Q: The target is the putative catalytic core domain of a MazG-type NTP pyrophosphohydrolase, known from marine sediment metagenome sequence. The binder is an antibody Fv, with H: and L: marking its chains and residues numbered sequentially along each; target residues carry no prefix.
Target sequence: MDKDFDFKLAEPTELQVITRAIWNWANEIMPNRTPADAIKKLSMEEVPELWRSIKENGEVDEGEIADVLILALDICEMSCIDPAEAIHNKMVINMGRRWKFEHGVLQHED
Starting Fv, heavy then light chain: VH: EVQLQQSGPELVQPGASVKISCKTSGYYFHRQTIHWVKQSHGKSLEWIGGIRVKDDETSYKQSFKDKATLTVDKSSSTAYMELNSLTSEDSAVYYCATRHFDYWGQGTLVTVSA VL: DILLTQSPAILSVSPGERVSFSCRASQSLKRGLHWFQQRINGSPRLLIEYISIKVSGIPSRFSGSGSGTDFTLTINSVESEDIADYYCQQSYKLPLTFGSGTKLEIK

This is the structural model for those sequences.
Amino acid sequence: MDKDFDFKLAEPTELQVITRAIWNWANEIMPNRTPADAIKKLSMEEVPELWRSIKENGEVDEGEIADVLILALDICEMSCIDPAEAIHNKMVINMGRRWKFEHGVLQHED
Amino acid sequence: EVQLQQSGPELVQPGASVKISCKTSGYYFHRQTIHWVKQSHGKSLEWIGGIRVKDDETSYKQSFKDKATLTVDKSSSTAYMELNSLTSEDSAVYYCATRHFDYWGQGTLVTVSA
Amino acid sequence: DILLTQSPAILSVSPGERVSFSCRASQSLKRGLHWFQQRINGSPRLLIEYISIKVSGIPSRFSGSGSGTDFTLTINSVESEDIADYYCQQSYKLPLTFGSGTKLEIK
């Protein structure tokens, strides 16, 4: 029986297509970048700029949140991580945690 | 930069086996999938199969299931393909490639002597 | 297995001409159609993935289009460095398959 491997997606989601497009663009302008370089830019530049848009303007700036997403997705592709799969798997874990509370233990979270 | 370096040409007798290596210089080899592709002289490309490094999960084209065996060695960042019971029909150039086919090895010529 | 039929087998054009390569699939591929270039004595090189997305480093003169079962690779203005074989490849269904190829020659 042939299993459906994650070799090269037959029907990529829009997120997967966008992620590849970002990575291809970034390869053109910064071919030697590393995940650490992108993380540094995210933490030192893009996240502070996003925070400033809230502090100064009272709302999330679309361009600033886009810059954060672009860097995160580029990091995923550089690291051979499928962002949709990673998010899905993490959300299954998050939802399962609430399930355990309801099935086995009375209780609450502090 | 990602590079795939394959082992050199093989001249072998019918009935023998060969094992072709594909050494990667890649930061995330453990997350890669390595494809293997056959190209007979003057002919198109034929996908043999692939192996996901993380868990050694393999998929083969049906016609190669009894011909090829794909393995990986994580410690050396190297993928391998073993071809058994060679015949003249197996004479070809064999390539390895990354998951998205965006990086390819230089090819390994296998010649099975008459 | 999904059959990819490329026609014609050989295209012969002059420098600066527009050329189109045809790939027809035996069933719908959705977005899972990709294009490769292979120069003489070279390894295949990915040009375009998912019908129309150019890979980094690919000149702007290359473009891809199509849908369903009919796909086209186009070079707007052929240059001498474009002499190569061109293959389509599908990733819609295992086993992955390649087209028969079209050889581009420059007059």
What does the site offer a binder?

A: Two kinds of surface. A loop from F7 to T13 presents F7, L9 and P12, and helices beside it carry V17, R20, N24 and E28. A second patch runs from M78 to D82, with E85 beyond. R20 is a positive charge among many acids, and the starting design already sets L:E49 and H:D102 against it. Everything here, structures and outcomes alike, is computed; nothing has been measured in the laboratory.

Q: The first variant joins H:S59T in CDR-H2 with L:K30T in CDR-L1. What happens?

A: H:S59 rests against F7, while L:K30 only grazes E11. Predicted binding is unchanged, and the starting design remains the incumbent. H:T59 leaves F7 and skims D6; L:T30 hydrogen-bonds to E11. Both swaps are modest in size, and the loss and gain may offset each other.

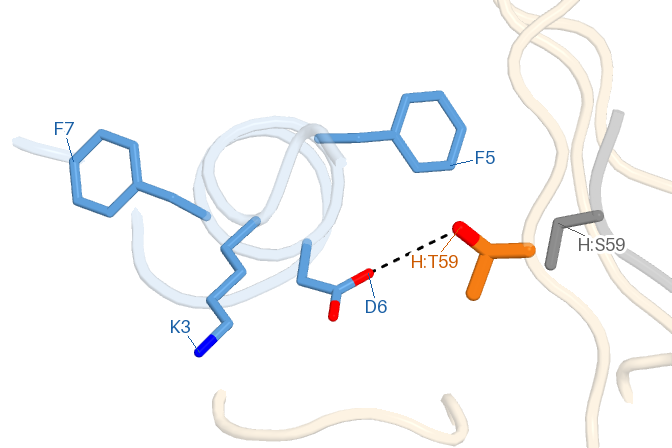
H:S59T near K3, F5, D6 and F7, with the old side chain gray, the new one orange and target residues blue. Here and below, any dashes link polar atoms that lie close in one sampled model; the text counts only contacts that most of the models share.

Q: Next, H:E57D in CDR-H2 with H:H100Y in CDR-H3?

A: H:E57 has no steady partner, whereas H:H100 lies against R20. The calculation disfavors this pair, so the incumbent stays. The model doesn't settle on a dependable pose, so there are no contacts to explain the loss, and neither mutation can be singled out.

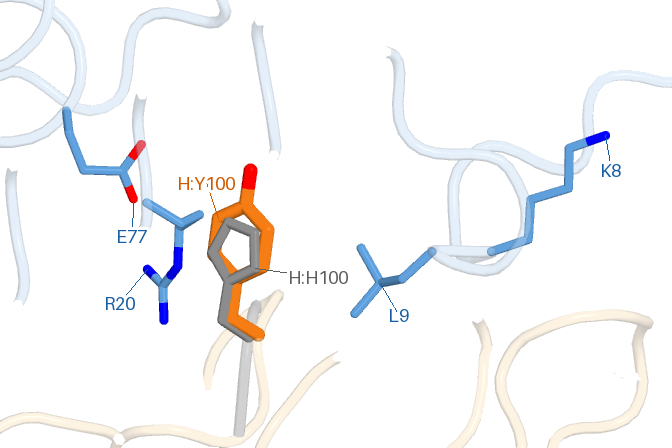
H:H100Y near K8, L9, R20 and E77.

Q: And H:R99K, also in CDR-H3?

A: H:R99 forms a salt bridge with D6 and packs against it. Predicted binding holds level, and the incumbent is kept. H:K99 has only loose contact with D6 and L9. Lysine keeps the positive charge, which may be why the weaker contact costs so little.

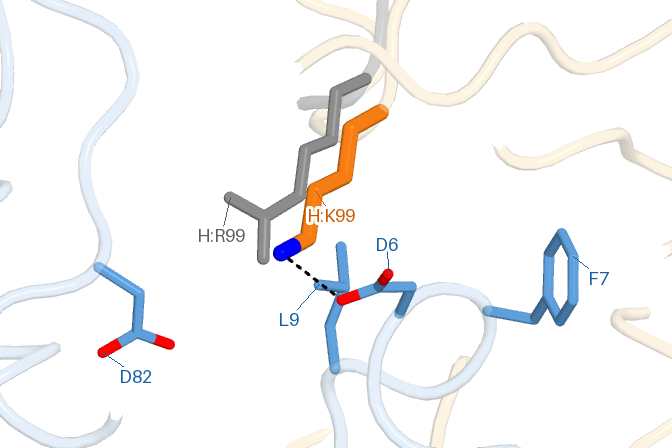
H:R99K near D6, F7, L9 and D82.

Q: What about H:Y28T in CDR-H1, trading an aromatic ring for a small side chain?

A: H:Y28 covers P35, M78, S79 and C80. Even so, the outcome is neutral and the incumbent stands. H:T28 keeps only slight contact with S79 and C80, but neighboring H:Q32 now packs against C80, which may compensate.

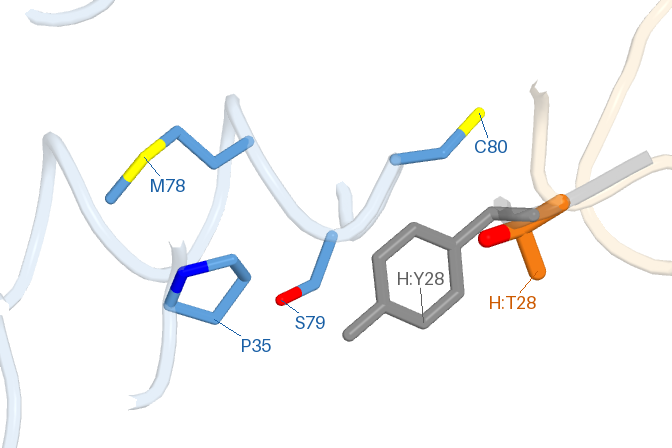
H:Y28T near P35, M78, S79 and C80.

Q: Now two CDR-H2 mutations together: H:R52Y and H:T58D?

A: H:R52 grazes D6, and H:T58 touches nothing steadily. The modelled interface improves by a large margin, and this variant becomes the incumbent. H:Y52 packs against F5 and K8, while H:D58 sits loosely near D2 and F5. The whole pose also shifts: H:W47 reaches L9, H:R99 pairs with D82, and L:S56 hydrogen-bonds to E28. An aromatic ring against F5 is a plausible contributor, but the two mutations are never separated.

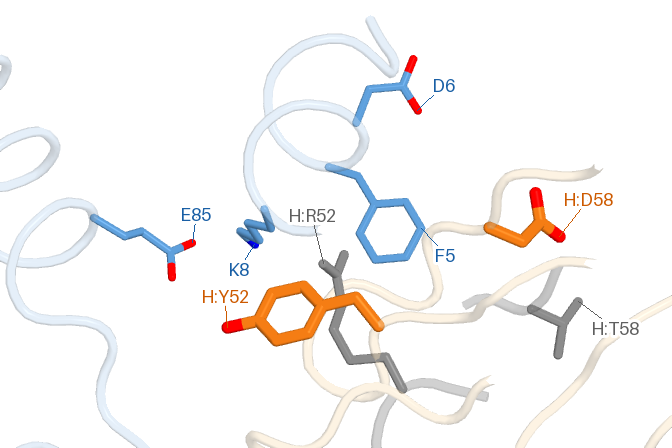
H:R52Y and H:T58D near F5, D6, K8 and E85.

Q: On that new incumbent, L:S52T in CDR-L2?

A: L:S52 has no steady contact with the target. Predicted binding doesn't move, and the incumbent is retained. L:T52 has no steady contact either, so a small change away from the interface has little to act on.

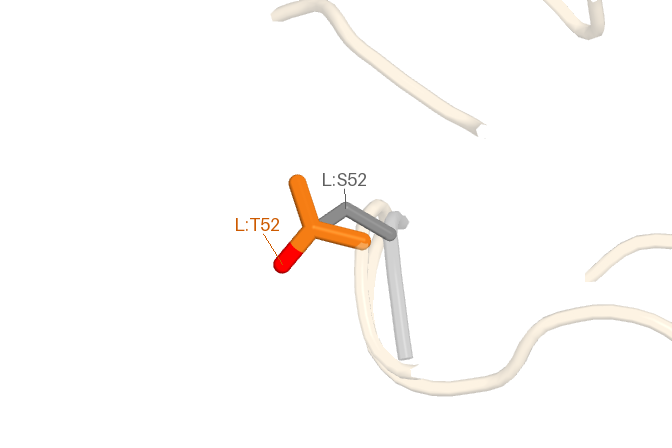
L:S52T, with no target residue close enough to be drawn.

Q: H:E57Q, then, which removes a negative charge from CDR-H2?

A: In the shifted pose H:E57 packs against F5. The mutation is neither favored nor disfavored, and the incumbent carries on. H:Q57 keeps the F5 contact, and the side chain of H:R99 gains a hydrogen bond to the backbone of K8. With the packing preserved, the lost charge seems to matter little.

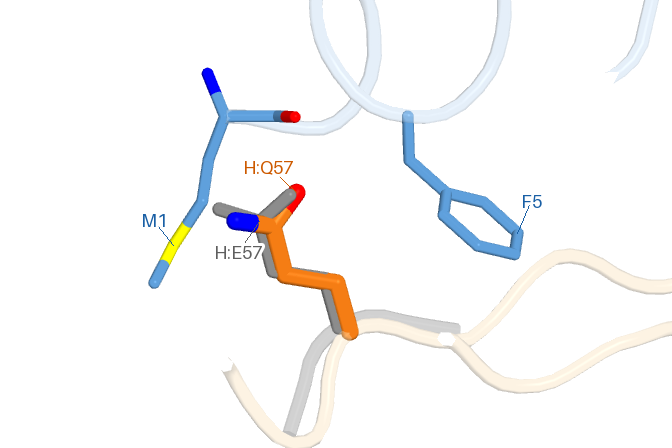
H:E57Q near M1 and F5.

Q: The next variant takes L:E49G, in the framework beside CDR-L2, together with L:K54P?

A: L:E49 is heavily engaged: it packs against R20, forms a salt bridge with it and hydrogen-bonds to N24. L:K54 only brushes N24 and E28. The modelled interface deteriorates severely, and the incumbent stays. No reliable pose remains to inspect. Glycine cannot pair with R20, a likely part of the damage, though the proline's share is unknown.

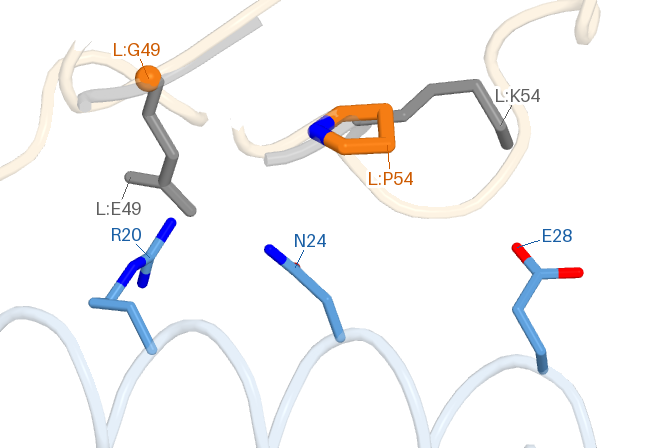
L:E49G and L:K54P near R20, N24 and E28.

Q: Back to CDR-H3: H:R99L?

A: H:R99 now has a salt bridge with D82. Predicted binding is reduced, and the incumbent is unchanged. H:L99 packs against L9, but H:W47 loses its own hold on L9, L:S91 loses a backbone pairing with E11, and L:L94 leaves D6. Leucine has no charge to offer D82, the likeliest reason; the neutral lysine variant kept that charge, albeit in the earlier pose.

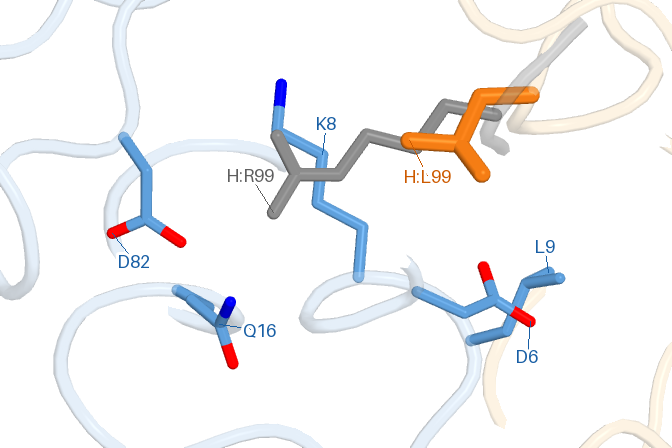
H:R99L near D6, K8, L9, Q16 and D82.

Q: H:E57Q returns, this time with H:D55N?

A: H:D55 makes a salt bridge with K8, and H:E57 lies on F5. This variant is favored by the calculation and becomes the incumbent. H:N55 has no steady contact. H:Q57 packs against K3 and hydrogen-bonds through its side chain to the K3 backbone, while H:Y52 and H:S59 leave F5 and L:L94 leaves D6. Since H:E57Q alone is neutral, the gain needs H:D55N, either by itself or in combination. The contacts don't explain why giving up a salt bridge helps.

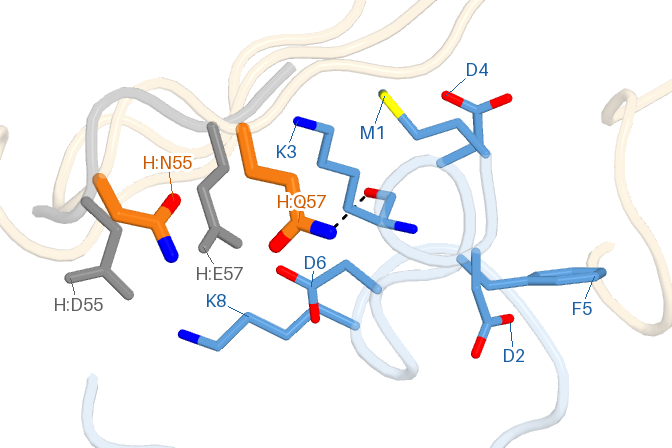
H:E57Q and H:D55N near M1, D2, K3, D4, F5, D6 and K8.

Q: In CDR-L1, L:R31Y?

A: L:R31 forms a salt bridge with E14 and rests against V17. Losing that charge pair might look costly, yet predicted binding is improved, and this is the new incumbent. L:Y31 packs against both E14 and V17. Elsewhere H:K54 pairs with E85 and H:R99 reaches F7, though L:L94 leaves L9. A tyrosine ring probably suits the nonpolar V17 better than arginine does.

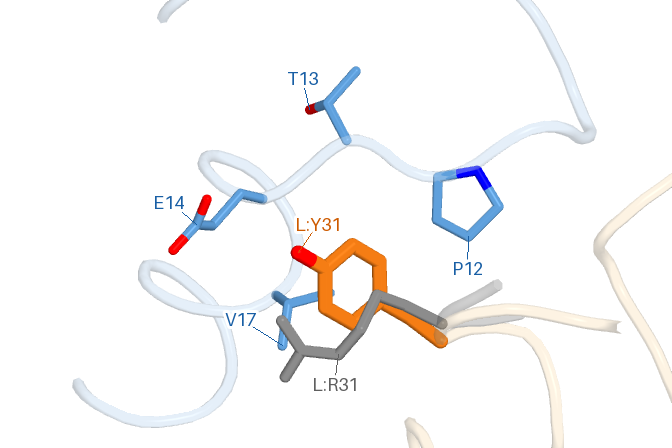
L:R31Y near P12, T13, E14 and V17.

Q: Would a ring also work in CDR-L3, as L:S91F?

A: L:S91 pairs backbone to backbone with E11. The calculation strongly disfavors the change, and the incumbent remains. L:F91 makes only marginal contact with L9, E11 and P12, and the backbone pairing is gone. L:L94 gains L9, but H:H35 and H:W47 both lose it. The likely problem is size: phenylalanine is far bulkier than serine.

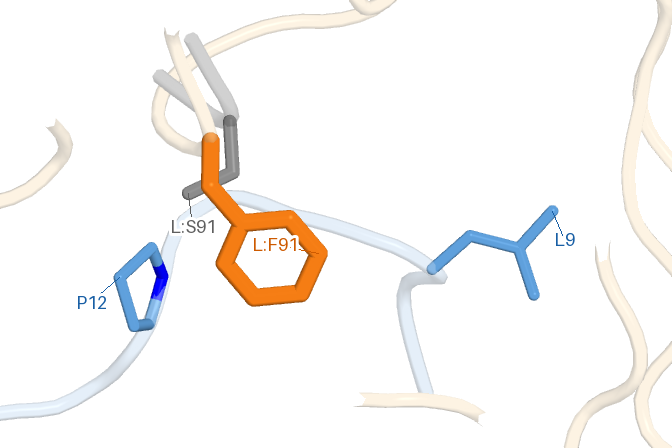
L:S91F near L9 and P12.

Q: What of L:V55I in CDR-L2 with L:L94F in CDR-L3?

A: L:V55 brushes N24, and L:L94 packs against A10. The result is a steep predicted loss, so the incumbent stays. L:F94 covers both L9 and A10, and L:I55 skims R20 and N24. There are other gains too: H:Y52 with K8, L:K30 with E11, L:Y31 with E14. But H:W47 loses L9, H:K54 loses E85 and H:R99 loses F7. The larger ring may disturb its surroundings, though the two mutations aren't tested apart.

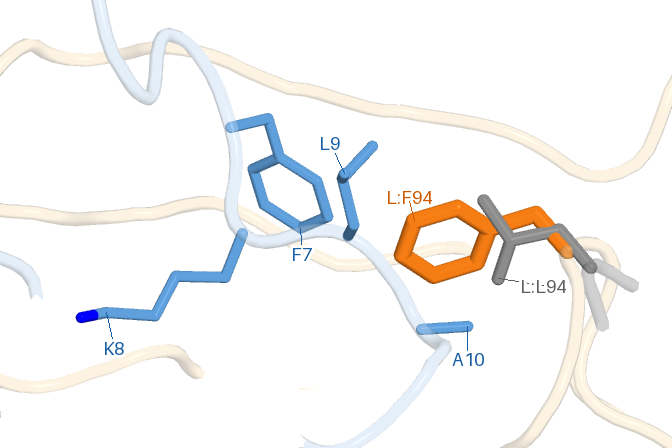
L:L94F near F7, K8, L9 and A10.

Q: Next, H:Y28P along with L:Y31R, which restores the original light-chain residue?

A: H:Y28 packs against S79 and C80, and L:Y31 against E14 and V17. Predicted binding is reduced, and the incumbent holds. H:P28 keeps only C80. L:R31 recovers its salt bridge with E14 and still lies on V17, but H:Q57 loses a hydrogen bond to the F7 backbone and H:R99 its packing on F7. Arginine at L:31 alone is simply the previous, weaker incumbent, so it plausibly accounts for some of the loss; the proline's effect is unresolved.

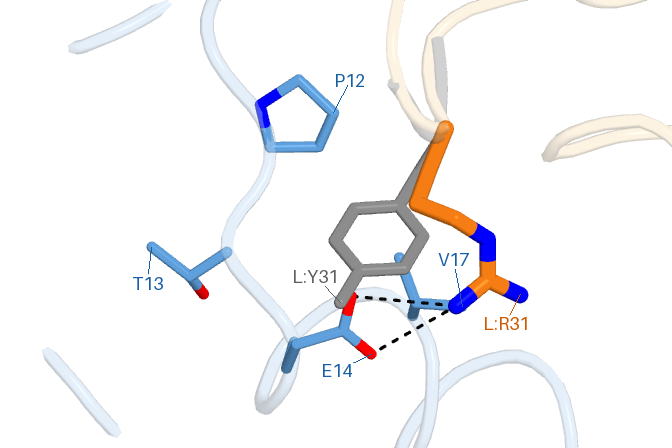
L:Y31R near P12, T13, E14 and V17.

Q: H:Q57K, putting a positive charge in CDR-H2?

A: The side chain of H:Q57 hydrogen-bonds to the F7 backbone. The variant comes out level with the incumbent, which is kept. H:K57 forms a salt bridge with D6 instead, so one polar contact appears to replace another.

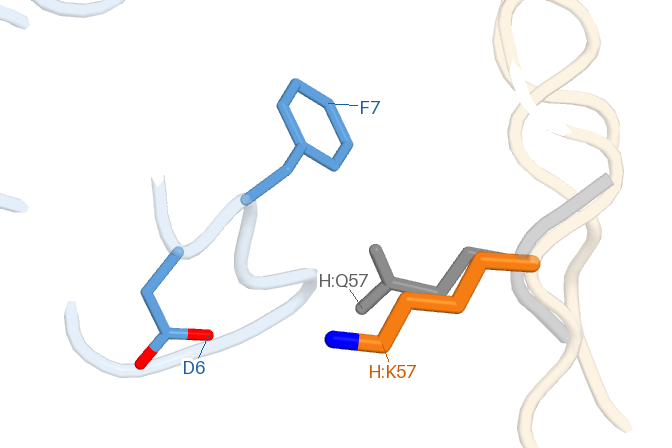
H:Q57K near D6 and F7.

Q: Two arginines go at once: H:R31E in CDR-H1 and H:R99N in CDR-H3?

A: H:R31 hydrogen-bonds to the S79 backbone and packs against C80 and I81; H:R99 pairs with D82 and lies on F7. The modelled interface deteriorates sharply, and the incumbent stays. H:E31 retains only C80, and H:N99 has no steady contact. H:T33 and H:Y52 gain F5, and H:Y52 also K8, but H:Y52 loses F7 and E85, and H:H35 loses L9. Removing the positive charge facing D82 probably hurts, though the shares can't be divided.

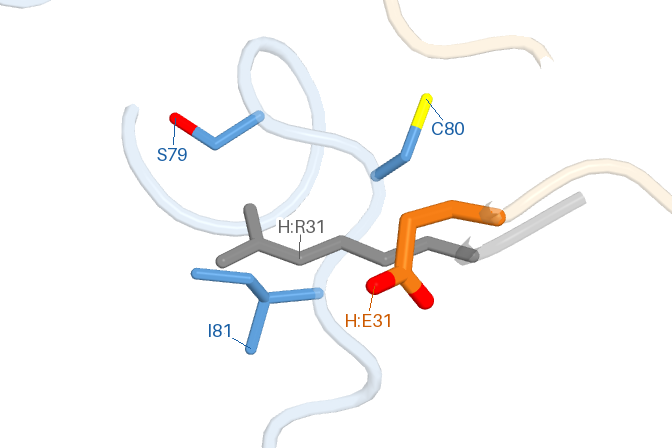
H:R31E near S79, C80 and I81.

Q: And the gentler H:R31K by itself?

A: H:R31 still has the S79 backbone, C80 and I81. Predicted binding is reduced even here, leaving the incumbent in place. H:K31 keeps the hydrogen bond and C80 but drops I81. L:L94 gains L9, while H:Y52 and H:K54 both lose E85. Positive charge alone seems insufficient at this position; arginine's larger side chain may matter.

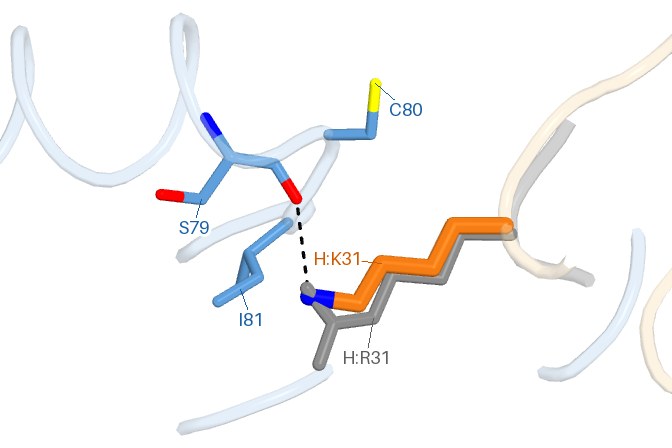
H:R31K near S79, C80 and I81.

Q: Which design finishes as the best?

A: The incumbent carrying H:R52Y, H:D55N, H:E57Q, H:T58D and L:R31Y. Its predicted improvement over the starting design is large, and its modelled pose is confident.
Final Fv, heavy then light chain: VH: EVQLQQSGPELVQPGASVKISCKTSGYYFHRQTIHWVKQSHGKSLEWIGGIYVKNDQDSYKQSFKDKATLTVDKSSSTAYMELNSLTSEDSAVYYCATRHFDYWGQGTLVTVSA VL: DILLTQSPAILSVSPGERVSFSCRASQSLKYGLHWFQQRINGSPRLLIEYISIKVSGIPSRFSGSGSGTDFTLTINSVESEDIADYYCQQSYKLPLTFGSGTKLEIK

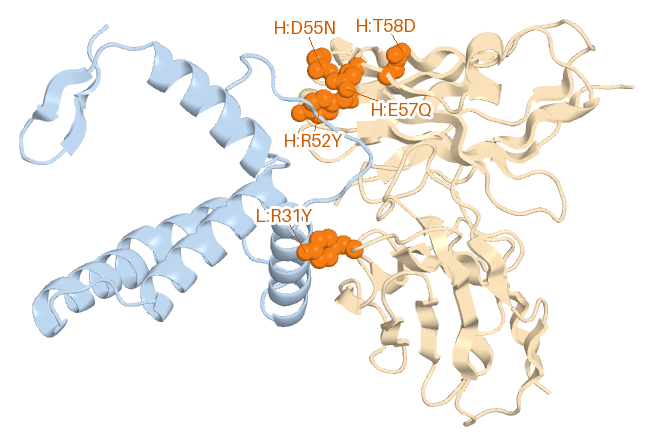
The whole final complex, target pale blue and binder pale orange, with side chains that differ from the start as orange spheres.

Q: So what does this target want from a binder?

A: The predictions favor arginine at H:31, where even lysine loses ground, and a positive charge at H:99, facing D82; lysine there is tested only in the earlier pose. They favor an acid at L:49 against R20, with some doubt because its loss came alongside L:K54P. Tyrosine suits L:31, beside E14 and V17. Tyrosine at H:52 belongs to the largest gain, but shares it with H:T58D.

L:91 should stay small, and enlarging L:94 looks risky, though that test included L:V55I. H:57 accepts glutamate, glutamine or lysine with little change. H:28 tolerates threonine, at least in the starting pose. H:W47 and H:H35 meet L9 in the final model and are never mutated, so their importance is only suggested. The wider caution is that a new contact, even a salt bridge, doesn't guarantee a better prediction: what the rest of the interface loses counts too.